Nanobody substitutions at the surface of a Viridibacillus LRAT domain

The nanobody covered a patch of the LRAT domain-containing protein from Viridibacillus made up of a helix rich in charged residues, a neighbouring strand and nearby loops. All structures and outcomes here were computed predictions, and none was measured at the bench.

Target sequence: MAFNNPSWRRFISAHLLKHVEPIAGSIVYCKLLGLPNTIIGSPDHTGIYVGNRRIIELNGNEKIIEVGYYNFLNGSSVRSGTELYVACDMNGNVLHDPAIAKRAIAARNTHNGYHLIRNNCHMFTSRCIKGTNNDPLDATFLNVERNIKRHFGVPAISWRTVKQ

Starting nanobody: EVQLLESGGGLVQPGGSLRLSCAASGRTFGITSMAWFRQAPGKERELVSEIFRNGITIYADSVKGRFTISRDNSKNTLYLQMNSLKPEDTAVYYCNAFDRVGGISIDYWGQGTLVTVSS

Computed backbone of the complex, before any changes:
């Protein structure tokens, strides 16, 4: 109990903060219709916040584009259009790294590269976090979450609602 | 609150087999998937295989056809059957349990078990 009890920290964090302002280089997501975010294989949609209420994402047409909150939440018929979430540590501090934003910005308006990436928004999001080439295992939201935890050196993250 | 204990690592010759086990205990209610990761010296920890609550499995390309992940829900135990082992499979293998409840995403990790494949 004295050390490193993630369940205890999870409990406290869930009750302390509800809405936060994202910071450039943070990771955001929105829910897709019909699936809770706890279901395996959920195609929740992720992107990179780059400041000034702008998000860079890989969309369903395999293009890396910059959008505002409305278009991120409503960019396809399957997006919920409601809540925008940002990854925080268990104390409610927004996890952010300017290098993540820079990689997302550098990728804007490019095609997915040679052999690859026909995949989904999560693979793009993980590339920005990791700074590496595509990994097919990064196609899931769960692996985006793992990559965030690994990059920031935290055992847990809390998804907090973004003040719109 | 979830404790993971790996076993089954050791020294084996190329072409050999090993079976890793991971016993899970504690509050396992919220676990949505369990996985095996490995970390070779000087390399980043990488996902080897994952099994989800609904039974779907995934494998890294480097182990497909050679490794099989499975679980025994009655014993809360995760297994990794490793066949046709190669020197490149030498690593510390970690058991992982992924818990998602109430907007919180958390990983639990075991201590790891060493697998050495050498002639």
């Amino acid at each position: 109990m004295a050390f490193n009890n993630p369940s205890w920290r999870r409990f406290i964090s869930a009750h302390l903060l509800k809405h936060v302002e994202p910071i450039a280089g943070s990771i955001v997501y929105c829910k897709l219709l019909g699936l809770p975010n706890t279901i395996i294989g959920s195609p929740d949609h992720t992107g990179i916040y780059v400041g000034n209420r702008r998000i860079i994402e890989l969309n369903g047409n395999e293009k890396i584009i910059e959008v505002g909150y409305y278009n991120f939440l409503n960019g396809s018929s399957v997006r919920s259009g409601t809540e925008l979430y940002v990854a925080c540590d268990m104390n409610g501090n927004v996890l952010h790294d300017p290098a993540i934003a820079k990689r997302a910005i550098a990728a804007r308006n490019t095609h997915n590269g040679y052999h690859l990436i026909r995949n989904n928004c999560h693979m793009f999001t993980s590339r920005c976090i990791k700074g590496t080439n595509n990994d097919p295992l990064d196609a899931t939201f769960l692996n985006v979450e793992r990559n965030i935890k690994r990059h920031f050196g935290v055992p847990a993250i809390s998804w907090r609602t973004v003040k719109q | 609150e979830v404790q993971l204990l790996e076993s089954g690592g050791g020294l084996v010759q190329p072409g050999g087999s090993l079976r890793l086990s991971c016993a899970a205990s504690g509050r396992t209610f919220g676990i949505t998937s369990m996985a095996w990761f490995r970390q070779a010296p000087g390399k980043e920890r990488e996902l080897v295989s994952e099994i989800f609550r609904n039974g779907i499995t995934i494998y890294a390309d480097s182990v497909k056809g050679r490794f099989t992940i499975s679980r025994d829900n009655s014993k809360n135990t995760l297994y990794l059957q490793m066949n046709s082992l190669k020197p490149e499979d030498t690593a510390v293998y970690y058991c992982n349990a992924f818990d998602r409840v109430g907007g919180i995403s958390i990983d639990y990790w075991g201590q790891g078990t060493l697998v050495t494949v050498s002639s």

Numbering runs sequentially along each chain, without an antibody scheme. Each design was made from, and compared with, the parent sequence, meaning the best one so far.

The first substitution, I104→Q, replaced a CDR3 isoleucine that rested against target M90. The variant's predicted binding underperformed the parent sequence. No reliable pose emerged, but a polar amide may be a poor partner for methionine's greasy side chain.

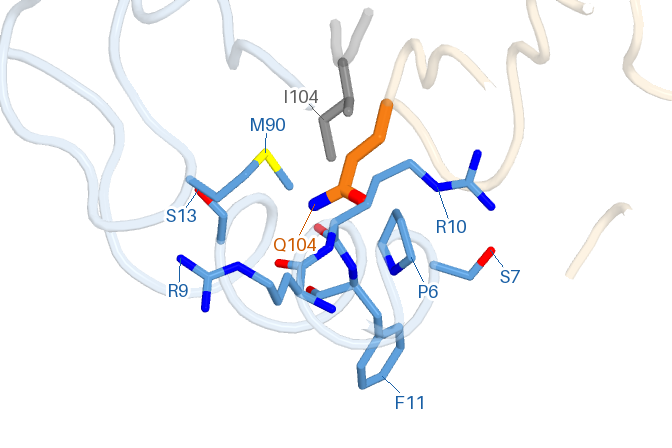
I104→Q is overlaid on the parent's pose near target M90, with the old side chain gray, the new one orange and target residues blue. The close-ups each come from a single predicted structure, whose polar contacts are dashed; the discussion ignores those that don't recur across predictions.

S105→V changed a CDR3 serine that hydrogen-bonded to target E145 and K149 and paired its backbone with target I157. One would expect this variant to bind more weakly than the parent sequence. Its placement was uncertain, but valine lacks the hydroxyl that probably suited those charged neighbours.

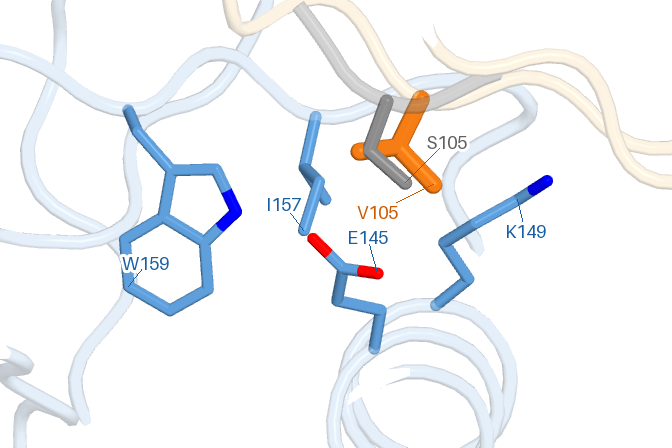
S105→V is shown with target E145, K149 and I157.

F52→Y added a hydroxyl to a CDR2 ring that lay against target I40. The model indicated essentially unaltered binding, and the substitution was not kept. Tyrosine hydrogen-bonded to target T140 instead, perhaps an even trade for the lost packing.

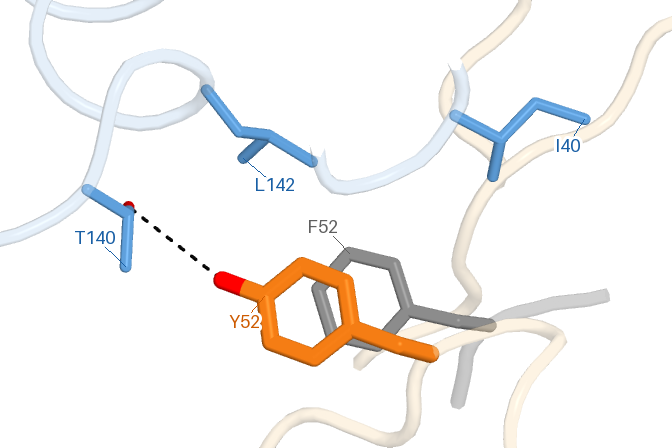
F52→Y is shown with target I40, T140 and L142.

Y59→W enlarged a CDR2 residue that only grazed target L137. The predicted outcome for target engagement was no real change, so tyrosine stayed. Tryptophan also just brushed L137, suggesting a peripheral position, although binder S105 lost its hydrogen bond to target E145.

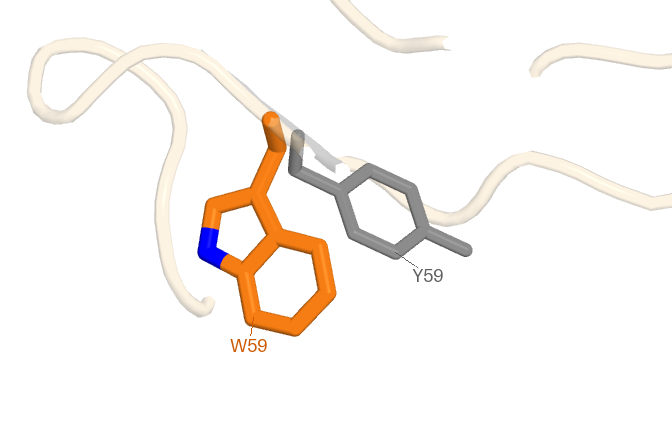
Y59→W is shown with no target residue close enough to draw.

I104→D put an acid in place of the isoleucine touching target M90. Modelled binding fell short of the parent sequence. The pose was unresolved, but this result and the glutamine one suggested a preference for a hydrophobic side chain here.

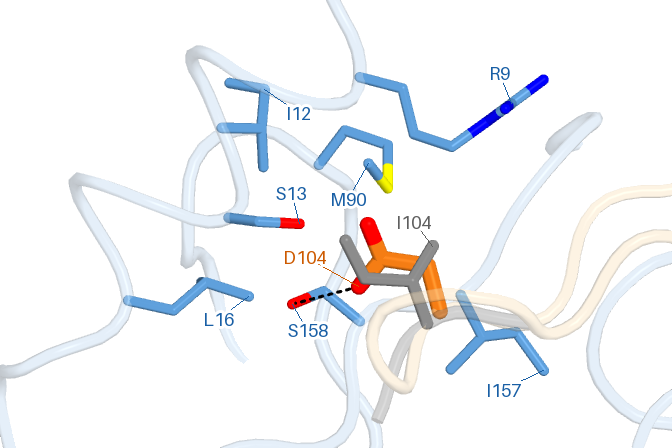
I104→D is shown with target M90, I157 and S158.

S105→F swapped the serine bonded to target E145 and K149 for an aromatic residue. This variant would be expected to bind far more weakly than the parent sequence. No dependable pose was found. Like valine, phenylalanine removed the hydroxyl, and its bulk may also have disrupted pairing with the target strand.

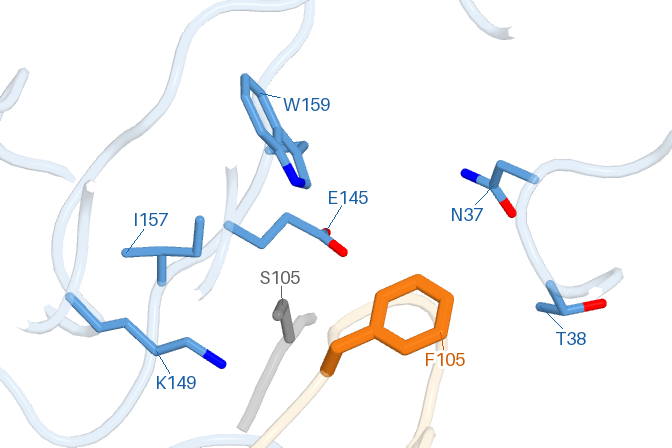
S105→F is overlaid on the parent's pose near target E145, K149 and I157.

F52→L + S105→E altered both the ring against target I40 and the serine beside target E145 and K149. The model reported severely impaired binding. The new contacts could not be trusted. Glutamate might crowd the site and repel E145, but its effect was inseparable from the leucine's.

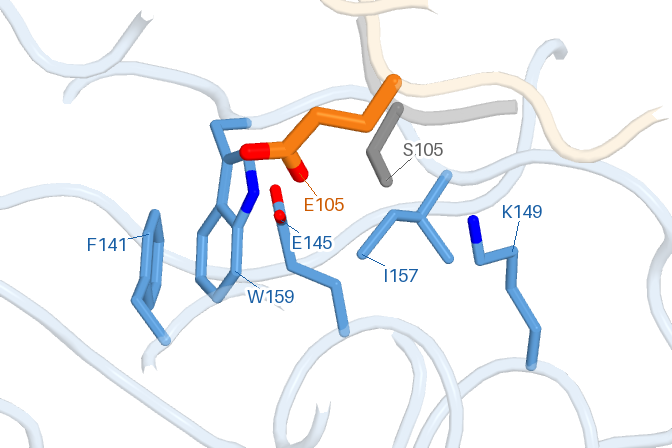
S105→E is overlaid on the parent's pose near target E145 and K149.

D107→E + Y108→L changed a CDR3 aspartate that formed salt bridges with target R146 and K149, and a tyrosine with no lasting target contact. The computed outcome was a loss of engagement. With no settled pose, the cause stayed unclear: the longer acid may have fitted poorly, or the tyrosine may have supported the loop.

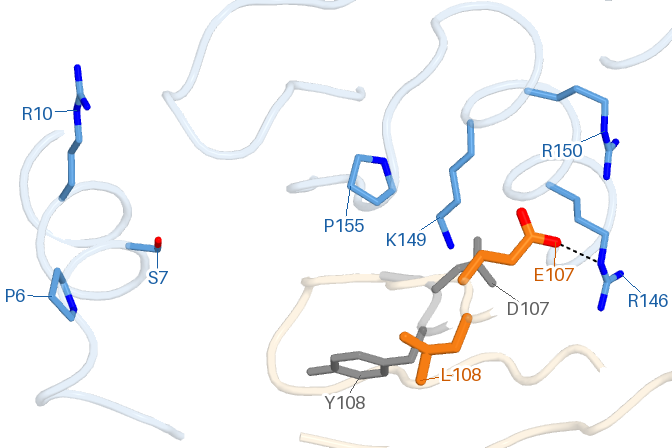
D107→E + Y108→L is shown with target R146, K149, R150 and P155.

R100→D reversed the charge of a CDR3 arginine that leaned on target F141 and formed a salt bridge with target E145. Predicted binding fell far below the parent sequence. The variant could not be placed reliably, but this version of the loop may have depended on arginine's reach or charge.

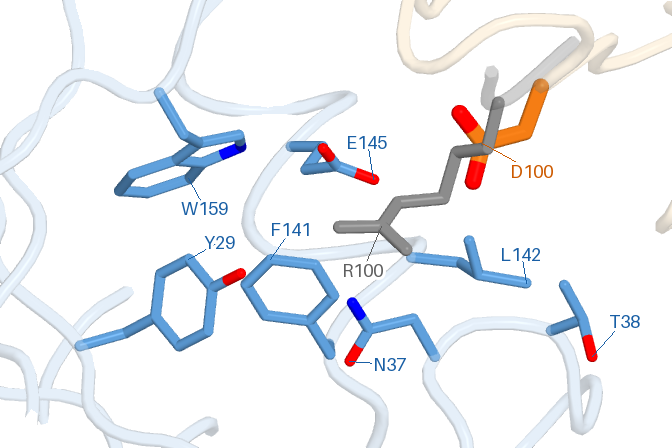
R100→D is shown with target F141, L142 and E145.

R100→E + I104→V replaced that same arginine and shortened the isoleucine against target M90. One would expect much weaker binding than from the parent sequence. The pose was again uncertain, and either substitution, or both, could have been responsible.

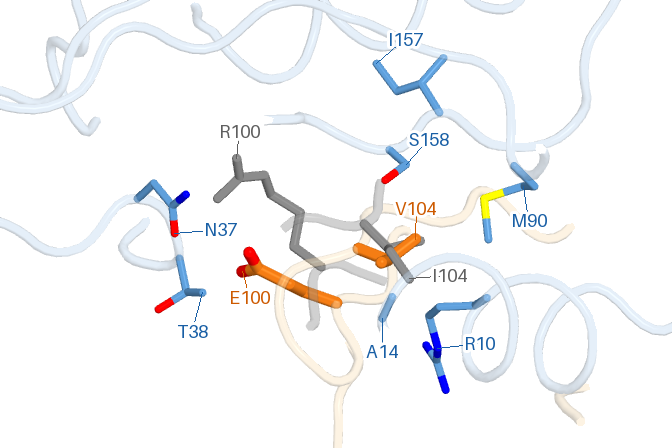
R100→E + I104→V is overlaid on the parent's pose near target M90, I157 and S158.

G103→S, still on the starting sequence, gave a side chain to a CDR3 glycine whose backbone hydrogen-bonded to that of target W159. The model indicated improved binding, and this design became the parent sequence. Serine kept the backbone bond and also nestled against W159, while binder D107 gained packing against target K149. Being less flexible than glycine, serine may have steadied the pairing with the strand.

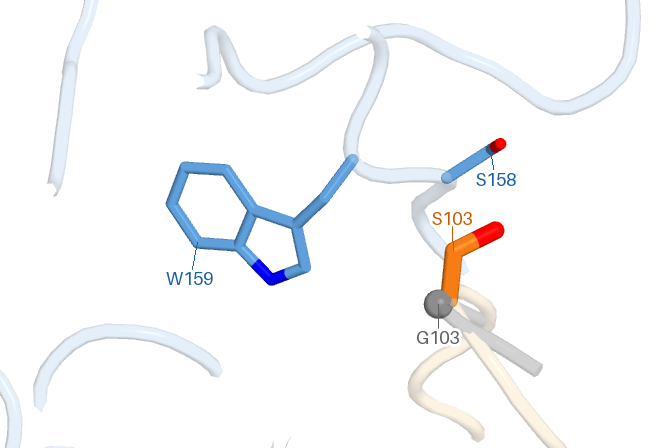
G103→S is shown with target S158 and W159.

S33→Y enlarged a CDR1 serine that lightly touched target L142 and R146. The predicted result was a loss of engagement, so serine stayed. Tyrosine packed against L142, but binder D107 lost its salt bridge to R146, possibly because the ring crowded that arginine.

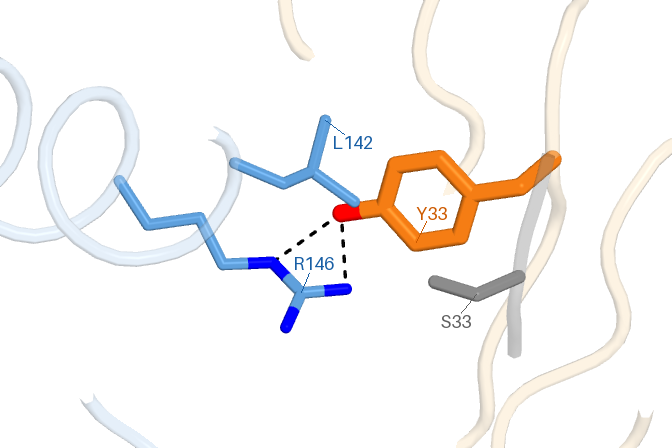
S33→Y is shown with target L142 and R146.

F98→V shrank a CDR3 residue that sat against target L142 and E145. The variant's modelled binding outperformed the parent sequence, and it was carried forward. Valine kept the L142 contact, and the pose shifted. Binder S33 gained a hydrogen bond to target R146, binder S103 gained one to the backbone of target W159, and binder I104 met target S158. In exchange, binder S105 lost its packing against target I157, and binder D107 its salt bridge to R146. The smaller side chain perhaps let the nanobody settle into a better overall fit.

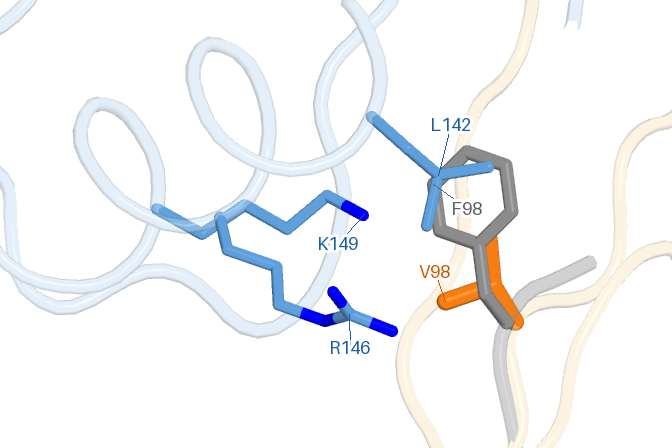
F98→V is shown with target L142, R146 and K149, with the old binder overlaid on the new pose.

R100→E was then made alone, replacing the arginine salt-bridged to target E145. This variant would be expected to bind about as tightly as the parent sequence, and arginine was retained. Glutamate packed against target L142 but sat near the like charge of E145. Binder E44 lost a salt bridge to target R150, and binder S105 a backbone hydrogen bond to target K149. These contacts did not readily explain the tolerance. With S103 and V98 present, the loop may have depended less on arginine.

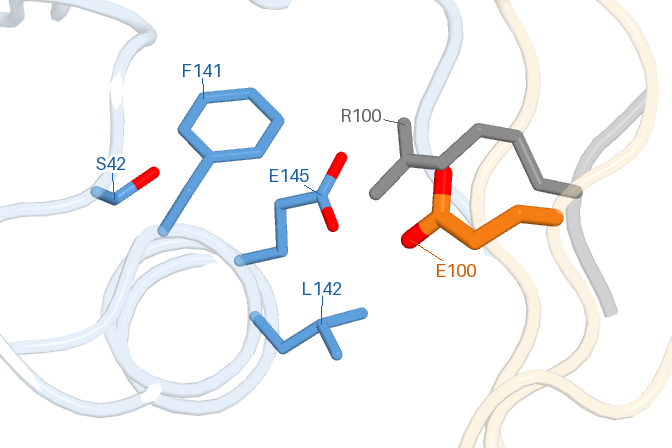
R100→E is shown with target F141, L142 and E145.

S33→A + I106→R replaced the serine now bonded to target R146 and a CDR3 isoleucine resting on target A156. The model reported improved binding, and both substitutions were kept. Alanine only skimmed target L142 and R146, while the new arginine maintained the A156 contact. The recently gained contacts of binder S103 and I104 disappeared, as did the backbone hydrogen bond from binder S105 to target K149. The contacts did not account for the gain, and neither substitution could be credited alone.

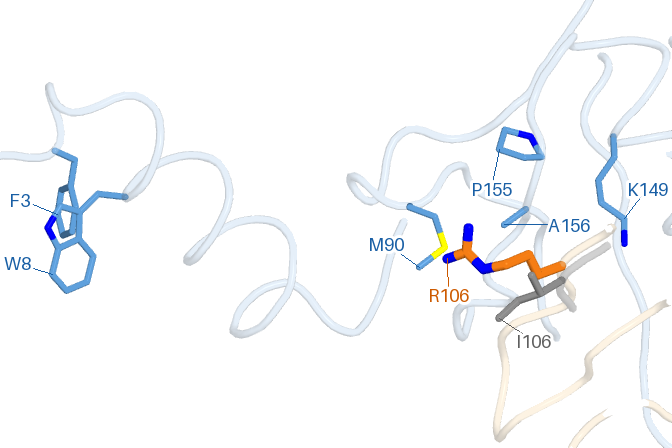
I106→R is shown with target M90, P155 and A156.

E50→V + N96→D changed two partners of target R146: a CDR2 glutamate that formed a salt bridge with it and a CDR3 asparagine that hydrogen-bonded to it. The computed outcome was a large loss of engagement, and the pair was dropped. Valine lay against target L137, and aspartate found no stable partner on the target. Losing the hold on R146 was the likely cause, though each substitution's share was unknown.

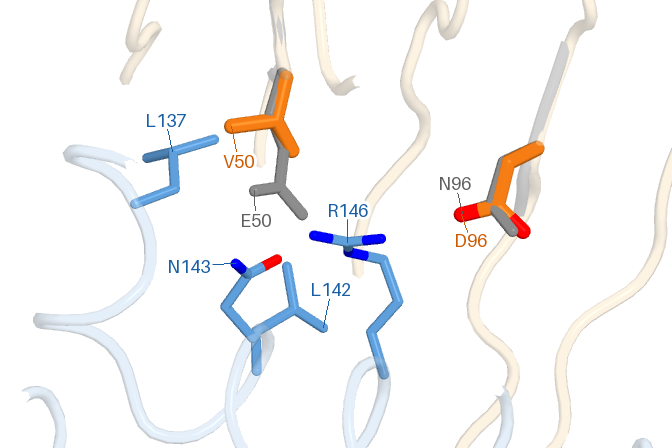
E50→V + N96→D is shown with target L137, L142, N143 and R146.

The best design overall carried S33→A + F98→V + G103→S + I106→R. It was predicted to bind far better than the starting nanobody, with moderate confidence in the modelled interface.

Final sequence: EVQLLESGGGLVQPGGSLRLSCAASGRTFGITAMAWFRQAPGKERELVSEIFRNGITIYADSVKGRFTISRDNSKNTLYLQMNSLKPEDTAVYYCNAVDRVGSISRDYWGQGTLVTVSS

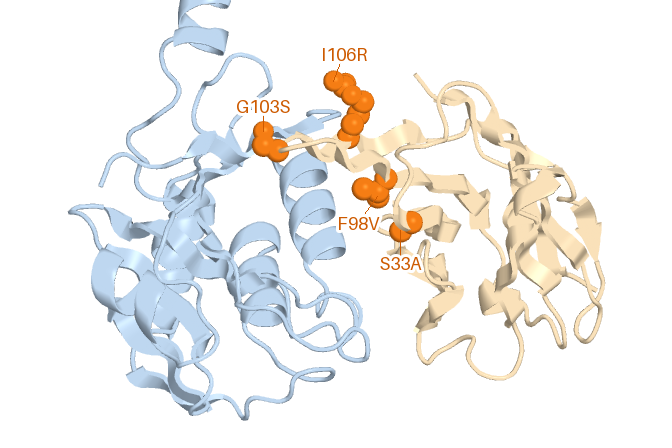
The final complex is shown with the target pale blue, the binder pale orange and the substituted side chains as orange spheres.

Overall, the predictions favored a CDR3 that paired its backbone with target P155, I157 and W159. Along that stretch of the binder, they preferred serine to glycine at 103, hydrophobic isoleucine at 104 against target M90, and a small hydroxyl side chain at 105. The target helix was best served by polar partners: binder E50 and N96 for R146, binder D107 for K149, and binder R100 for E145, although that arginine was replaceable in a later parent. Near target L142, valine was favored over phenylalanine at binder position 98, and either phenylalanine or tyrosine served at 52. Binder A33 and R106 were supported only as a pair. The predictions argued against polar residues at 104, larger ones at 105, a bulky ring at 33, and replacing E50 and N96 together.